Mutating a minibinder against a DUF2730 family protein

The target is a DUF2730 family protein from Hyphomicrobiales.

Target sequence: MDPQFFKDWGGIIATFISIGSVIYAWLTAGSRANTEALGKLTGRIDEMEAGLLEMKAEIKHLPDEKALTQLKLELAEMRGVFGRMEENISSMSRTVHRVEEYLLKKGTN

Starting binder sequence: SDEADEEVEELAERSKLMLSAANRSLERAIKSLEEMIEELESDDDDDDEEEELIEELEVNLKQVYARKDEISAI

Folding the sequences together gives this model.
Amino acid sequence: MDPQFFKDWGGIIATFISIGSVIYAWLTAGSRANTEALGKLTGRIDEMEAGLLEMKAEIKHLPDEKALTQLKLELAEMRGVFGRMEENISSMSRTVHRVEEYLLKKGTN
Amino acid sequence: SDEADEEVEELAERSKLMLSAANRSLERAIKSLEEMIEELESDDDDDDEEEELIEELEVNLKQVYARKDEISAI
């Protein structure tokens, strides 16, 4: 065998290693995208709660009327739902973390 | 007064926009949870940890749908 044959096989081996690295990165990128989406959800809920506080402050200076009473009830309902959403996100974050660890172990084996 | 009525209407519109944004955020969470379940189910190896994680994701999914229903009712 001449030296040219070994050089050609070395290129083939390097190509398979490169392909494997791309496939591994692609698989882990999907898991990271889901974690990032949950992080963005937490930020959005924080923004919504801040918006509710602003609206509650603006209401303090308005005359007490029937339409304002209905709006106050609606805002109280929204606050309750957003609070329950925060509790659900905490649970989801723990589960997602375990899913990521599980998938990472599978991918390295 | 007319000014107070306009402010109440503006606040009501802001609340509707917040509810719409909350619904869109929940839809994204649903998609993420469903993708994780599908990824776990595509695995050839079925073990107890995988089944437990799928069950937990399904509980999370039910809770997110419950919040979506609550938002729609407001």

Every structure and every effect on binding described here is a computed prediction, not a measurement.

1. Q: The starting binder is our first template. Its M36, in the first helix, rests against target N34, V96 and V99. What does M36L do to the predicted strength of the complex? A: Nothing notable, so the template stays. Leucine keeps the same partners, suggesting that either hydrophobic side chain can cover these valines.

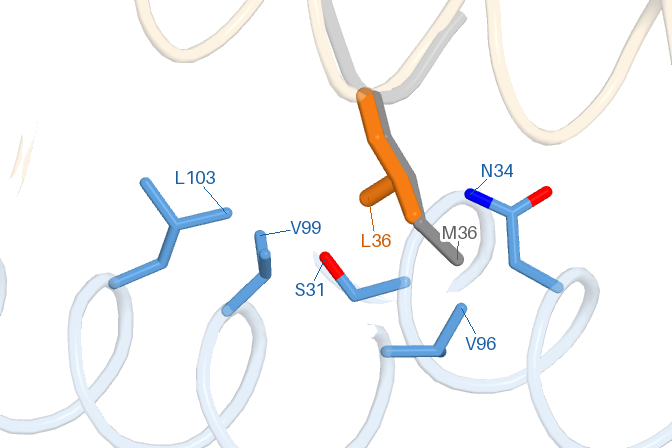
M36L, with the old side chain in gray, the new one in orange, and target residues including N34, V96 and V99 in blue. Here and below, any dashes link polar atoms that lie close in one sampled model; only those that persist from model to model count as bonds in the text.

2. Q: Binder S25, in the first helix, grazes target L41, R44 and M48, while E50, in the second, lies against target Y102 and hydrogen-bonds to it. Do S25T and E50Q make the modelled association less stable? A: No, stability is about the same, and neither is kept. T25 settles against target L41 and M85, while Q50 touches Y102 without the hydrogen bond. The effects may be small, or may cancel.

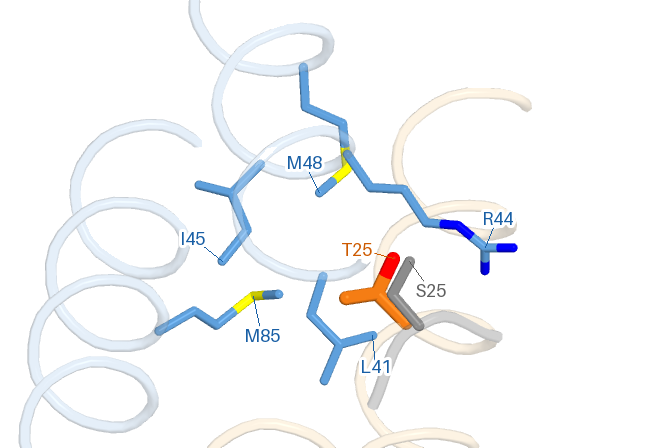
S25T with target L41, R44, I45, M48 and M85.

3. Q: Binder A21, in the first helix, only brushes target M48. Is A21D expected to be affinity-enhancing or affinity-reducing? A: Neither, and the template is unchanged. Aspartate makes the same glancing contact, so the position is probably exposed enough to accommodate a charge.

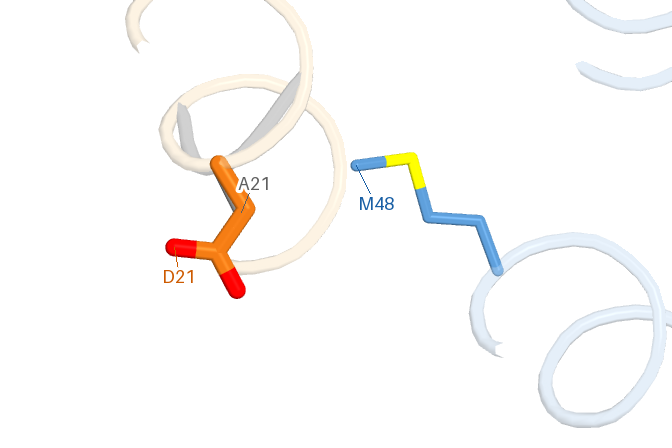
A21D beside target M48.

4. Q: In the binder's second helix, E49 touches target Y102 and forms a salt bridge with K105. Binder R67 lies against target M85 and the like-charged R84, and hydrogen-bonds to N88. What is the expected affinity change for the E49L, R67K variant? A: A large decrease, and the variant is dropped. The complex cannot be modelled with confidence, so there are no new contacts to interpret. Leucine cannot form a salt bridge, and lysine lacks arginine's broad hydrogen-bonding group, but either or both could be responsible.

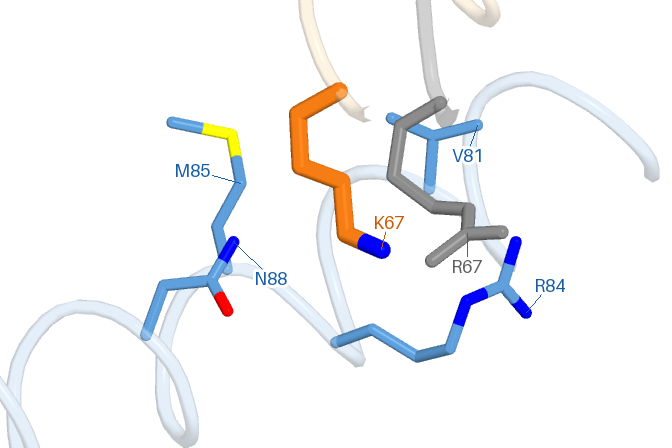
R67K with target V81, R84, M85 and N88.

5. Q: Binder E50 leans on target Y102 and hydrogen-bonds to it. What happens to binding when the binder carries E50K? A: Predicted binding stays level, so the template stands. Lysine still touches the tyrosine but loses the bond, suggesting that neither this bond nor the negative charge is essential.

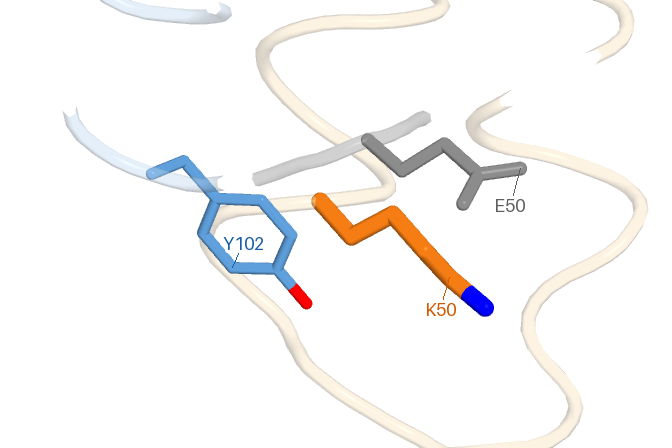
E50K beside target Y102.

6. Q: Binder L40, late in the first helix, nestles against target V99, Y102 and L103, and D43, in the following loop, forms a salt bridge with target K106. What do L40W and D43E do to the predicted strength of the complex? A: They weaken it greatly and are discarded. W40 meets target V96, V99 and E100 instead, and E43 has no lasting partner. Binder E39 also leaves target L103, and the E50 bond to target Y102 and E52 bridge to target R98 disappear. The bulky tryptophan may disturb this whole end, although its effect cannot be separated from that of D43E.

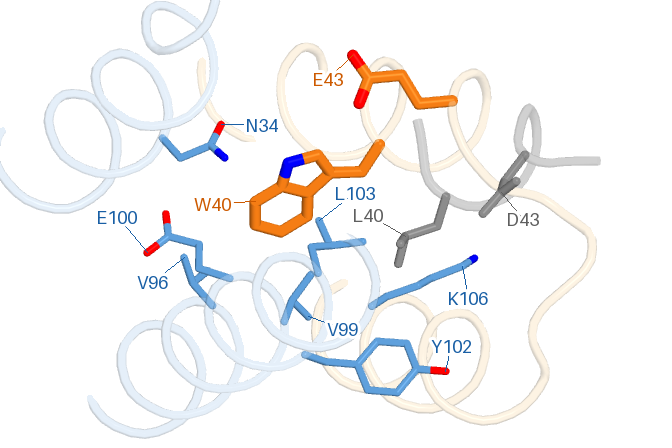
L40W and D43E with target residues including V96, V99, E100, Y102, L103 and K106.

7. Q: Binder S25 sits at the fringe of target L41, R44 and M48. Does S25T alone make the modelled association less stable? A: No, stability is about the same, and the template keeps serine. Threonine contacts target L41 and M85, and binder A22 also reaches M85. The extra methyl group seems to fit without adding much.

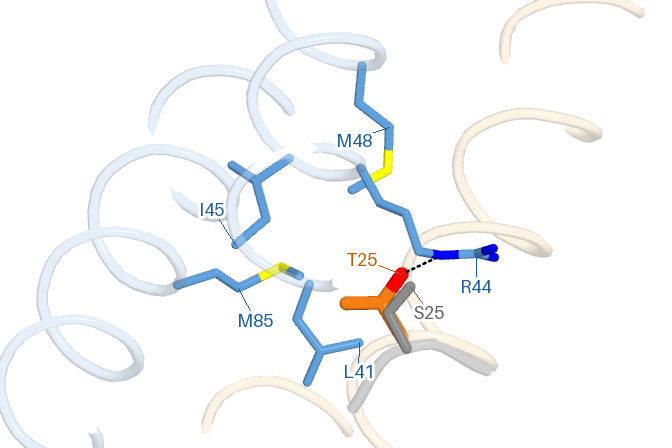
S25T among target L41, R44, I45, M48 and M85.

8. Q: Binder K31, in the first helix, has no consistent contact with the target. Is K31A expected to be affinity-enhancing or affinity-reducing? A: Neither, so it is not adopted. Alanine makes no lasting contact either, as suits a position outside the interface.

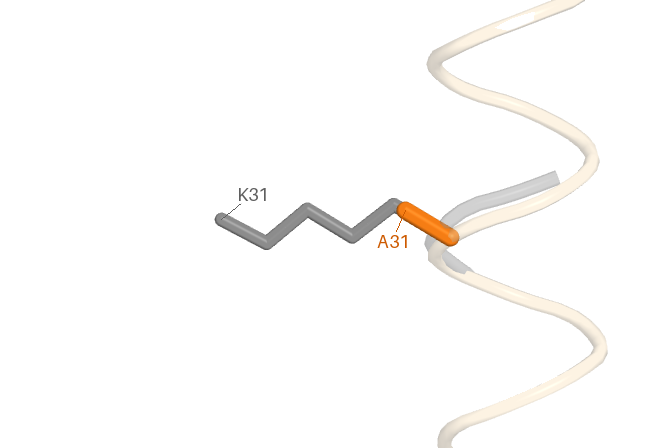
K31A, with no target residue near enough to be drawn.

9. Q: Binder E35, in the first helix, has no stable target partner, while V64, in the second, touches target M92. What is the expected affinity change for the E35D, V64F variant? A: None to speak of, and the template stays. D35 remains unengaged, while F64 spreads over target N88, I89 and M92. There appears to be room for a ring here, but the broader contact brings no evident reward.

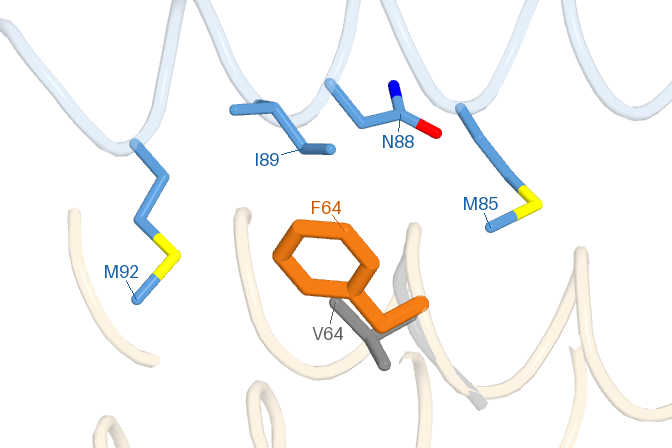
V64F with target M85, N88, I89 and M92.

10. Q: Binder S32, in the first helix, lightly touches target N34 and A37. What happens to binding when the binder carries S32I? A: Binding is predicted to improve, and this variant becomes the template. Isoleucine sits against target A37, and binder A22 gains contact with target M85. A larger, nonpolar side chain probably covers surface that the small, polar serine leaves open.

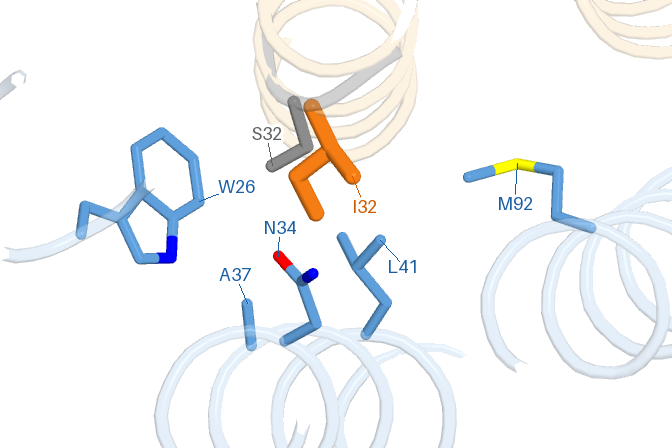
S32I with target W26, N34, A37, L41 and M92.

11. Q: In the first helix of the S32I template, A4 touches target P63, and M18 lies among target M48, G51, L52, M78 and F82. What do A4V and M18R do to the predicted strength of the complex? A: They weaken it, so neither is carried forward. V4 touches target P63 and E65, but R18 only skims the patch that methionine filled, and binder I32 loses target A37. A charge in such hydrophobic surroundings is the likelier cause, though neither mutation is tested alone.

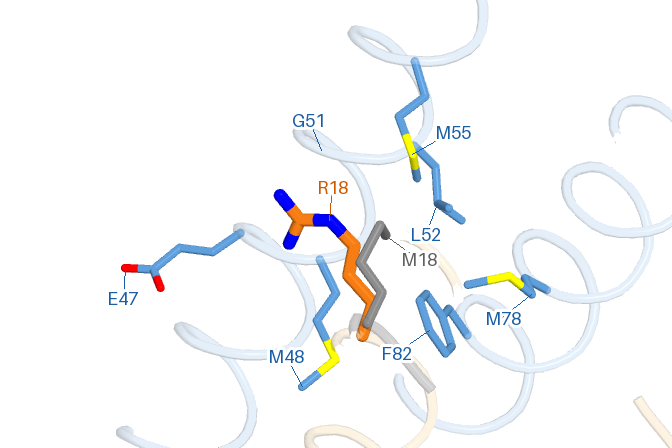
M18R with target residues including M48, G51, L52, M55, M78 and F82.

12. Q: Binder R14, in the first helix, forms salt bridges with target E54 and E58 and lies against M55. Binder M36 covers target V96 and V99. Do R14Y and M36I make the modelled association less stable? A: Yes, it becomes less stable, and the template is retained. Y14 has no lasting contact. I36 keeps both valines, but binder E39 and L40 lose target L103. Removing the salt bridges is a plausible cause, although isoleucine's branching near the backbone could also unsettle its neighbours.

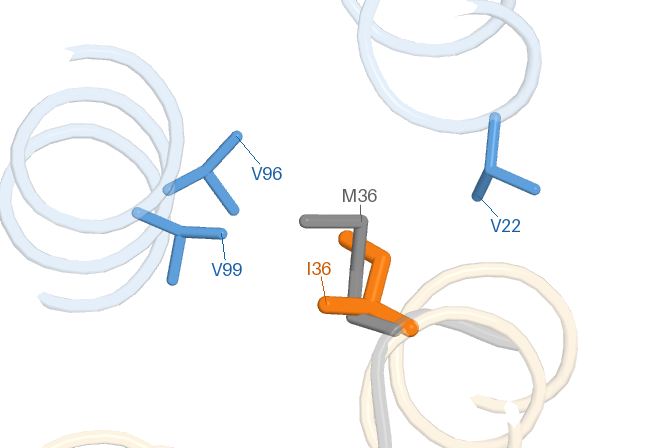
M36I with target V22, V96 and V99, the old binder overlaid on the new pose.

13. Q: In the S32I template, E50 still touches and hydrogen-bonds to target Y102. Is E50K expected to be affinity-enhancing or affinity-reducing here? A: Neither, and glutamate stays. Lysine touches Y102 without bonding to it, and binder N60 loses a hydrogen bond to target S91. As before, position 50 seems tolerant of charge reversal.

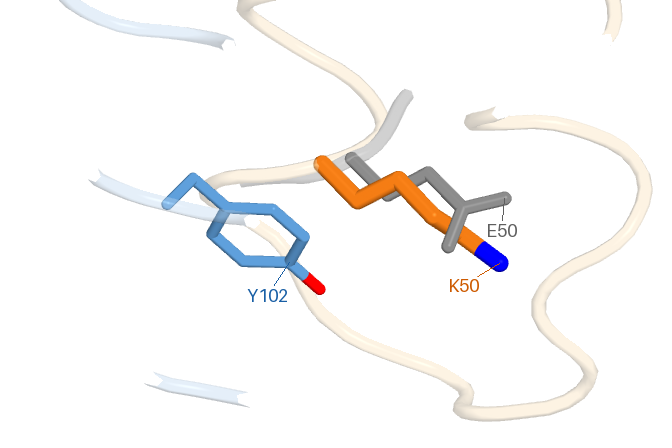
E50K next to target Y102.

14. Q: Binder E39, in the first helix, touches target L103. Binder D47, in the loop, lies against target Y102, hydrogen-bonds to it and forms a salt bridge with K106. What is the expected affinity change for the E39R, D47S variant? A: None to speak of, so neither is kept. R39 still touches L103 and S47 preserves the hydrogen bond, though the salt bridge goes and binder I32 slips off target A37. The retained contacts may matter more than the charges.

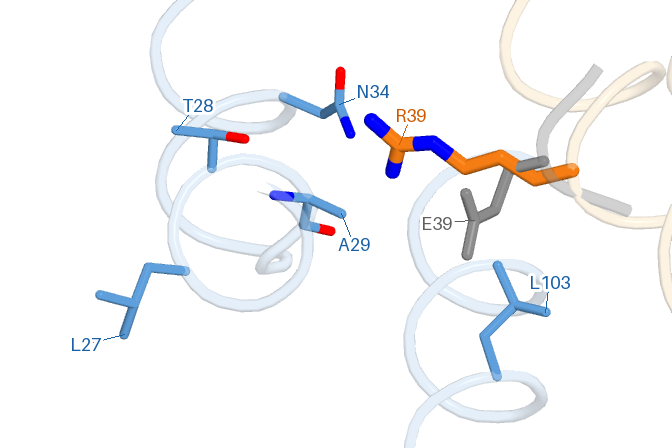
E39R with target L27, T28, A29, N34 and L103.

15. Q: Binder S25 grazes target L41, R44 and M48, and I32 rests on target A37. What happens to binding when the binder carries S25T and I32F? A: Predicted binding improves, and both enter the template. T25 contacts target R44 and M85, while F32 reaches target N34, A37, L38, M92 and V96, linking distant stretches of the target chain. Since S25T alone changed little on the starting template, the ring is the likelier contributor, but I32F is never tested by itself.

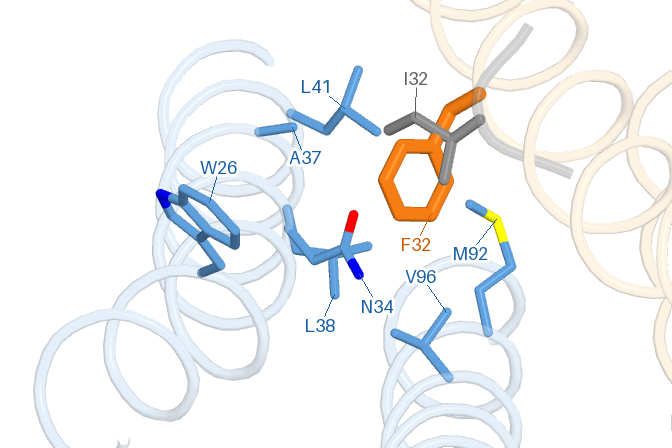
I32F with target residues including N34, A37, L38, M92 and V96.

16. Q: In the template carrying T25 and F32, K31 has no lasting target contact, while E56, in the second helix, hydrogen-bonds to target T95 and forms a salt bridge with R98. What do K31A and E56A do to the predicted strength of the complex? A: Nothing notable, and the template stands. A31 stays unengaged, and A56 only brushes T95 and R98. The lost polar links may be worth little because water competes for them.

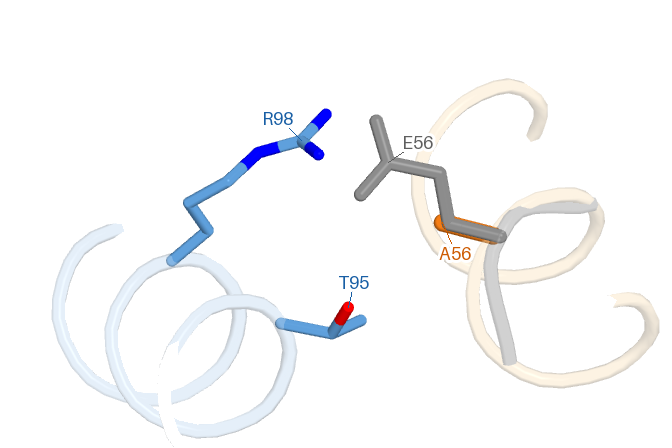
E56A with target T95 and R98.

17. Q: Binder R24, in the first helix, has no consistent target partner, and V64 now just grazes target M92. Do R24S and V64L make the modelled association less stable? A: No, stability is about the same, so neither is adopted. S24 gains a hydrogen bond to target R44, and L64 lightly touches target N88, I89 and M92. These contacts are probably too peripheral to matter much.

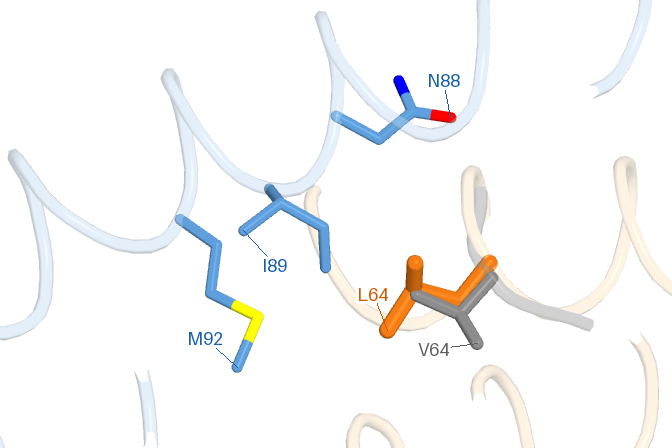
V64L with target N88, I89 and M92.

18. Q: Binder L19, in the first helix, lies against target M78, and E50 touches and hydrogen-bonds to target Y102. Are L19A and E50Q expected to be affinity-enhancing or affinity-reducing? A: Neither, leaving the template unchanged. A19 hardly reaches M78, binder S15 and A22 lose target M78 and M85 respectively, and Q50 touches Y102 without the bond. The contacts do not explain why these losses cost so little.

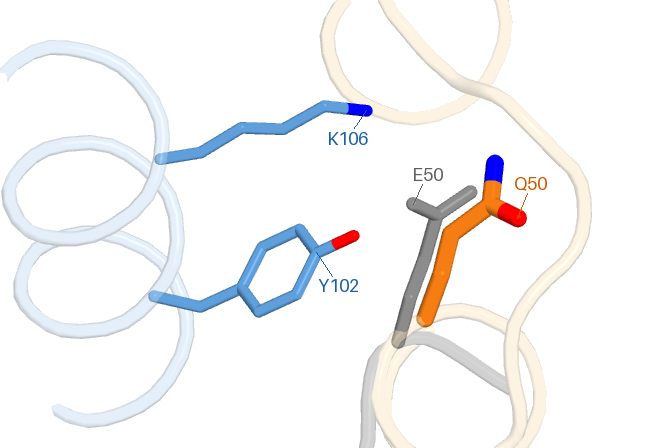
E50Q with target Y102 and K106.

The best design carries S25T and S32F, the latter reached by way of isoleucine. It is predicted to bind better than the starting binder, and its interface is modelled with confidence.

Final binder sequence: SDEADEEVEELAERSKLMLSAANRTLERAIKFLEEMIEELESDDDDDDEEEELIEELEVNLKQVYARKDEISAI

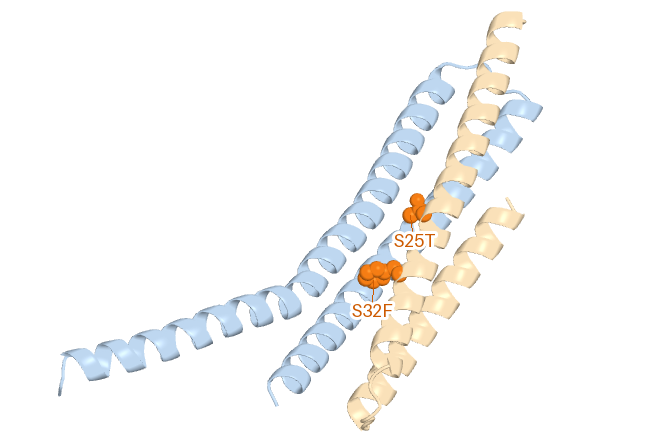
The final complex, with the target in pale blue, the binder in pale orange, and side chains that differ from the start as orange spheres.

For this target, the predictions favor a long hydrophobic contact surface edged with polar partners. The clearest preference is for a large nonpolar side chain at binder position 32: isoleucine improves on serine, and phenylalanine, reaching target L38, M92 and V96, does better still alongside T25. Methionine or leucine suits binder position 36, against target V96 and V99.

They also favor keeping binder M18 in the patch around target M48, L52, M78 and F82, and binder L40 against target V99, Y102 and L103. Among charged residues, binder R14 near target E58, D43 near target K106, E49 near target K105 and R67 beside target N88 are best left in place. That evidence comes from paired mutations, so the combinations to avoid are A4V with M18R, R14Y with M36I and, above all, L40W with D43E and E49L with R67K.

Binder positions 19, 21, 24, 31, 35, 39, 47, 50, 56 and 64 tolerate the substitutions tried with little predicted change. Filling the space beside position 32 looks more valuable than adding contacts or adjusting charges at these sites.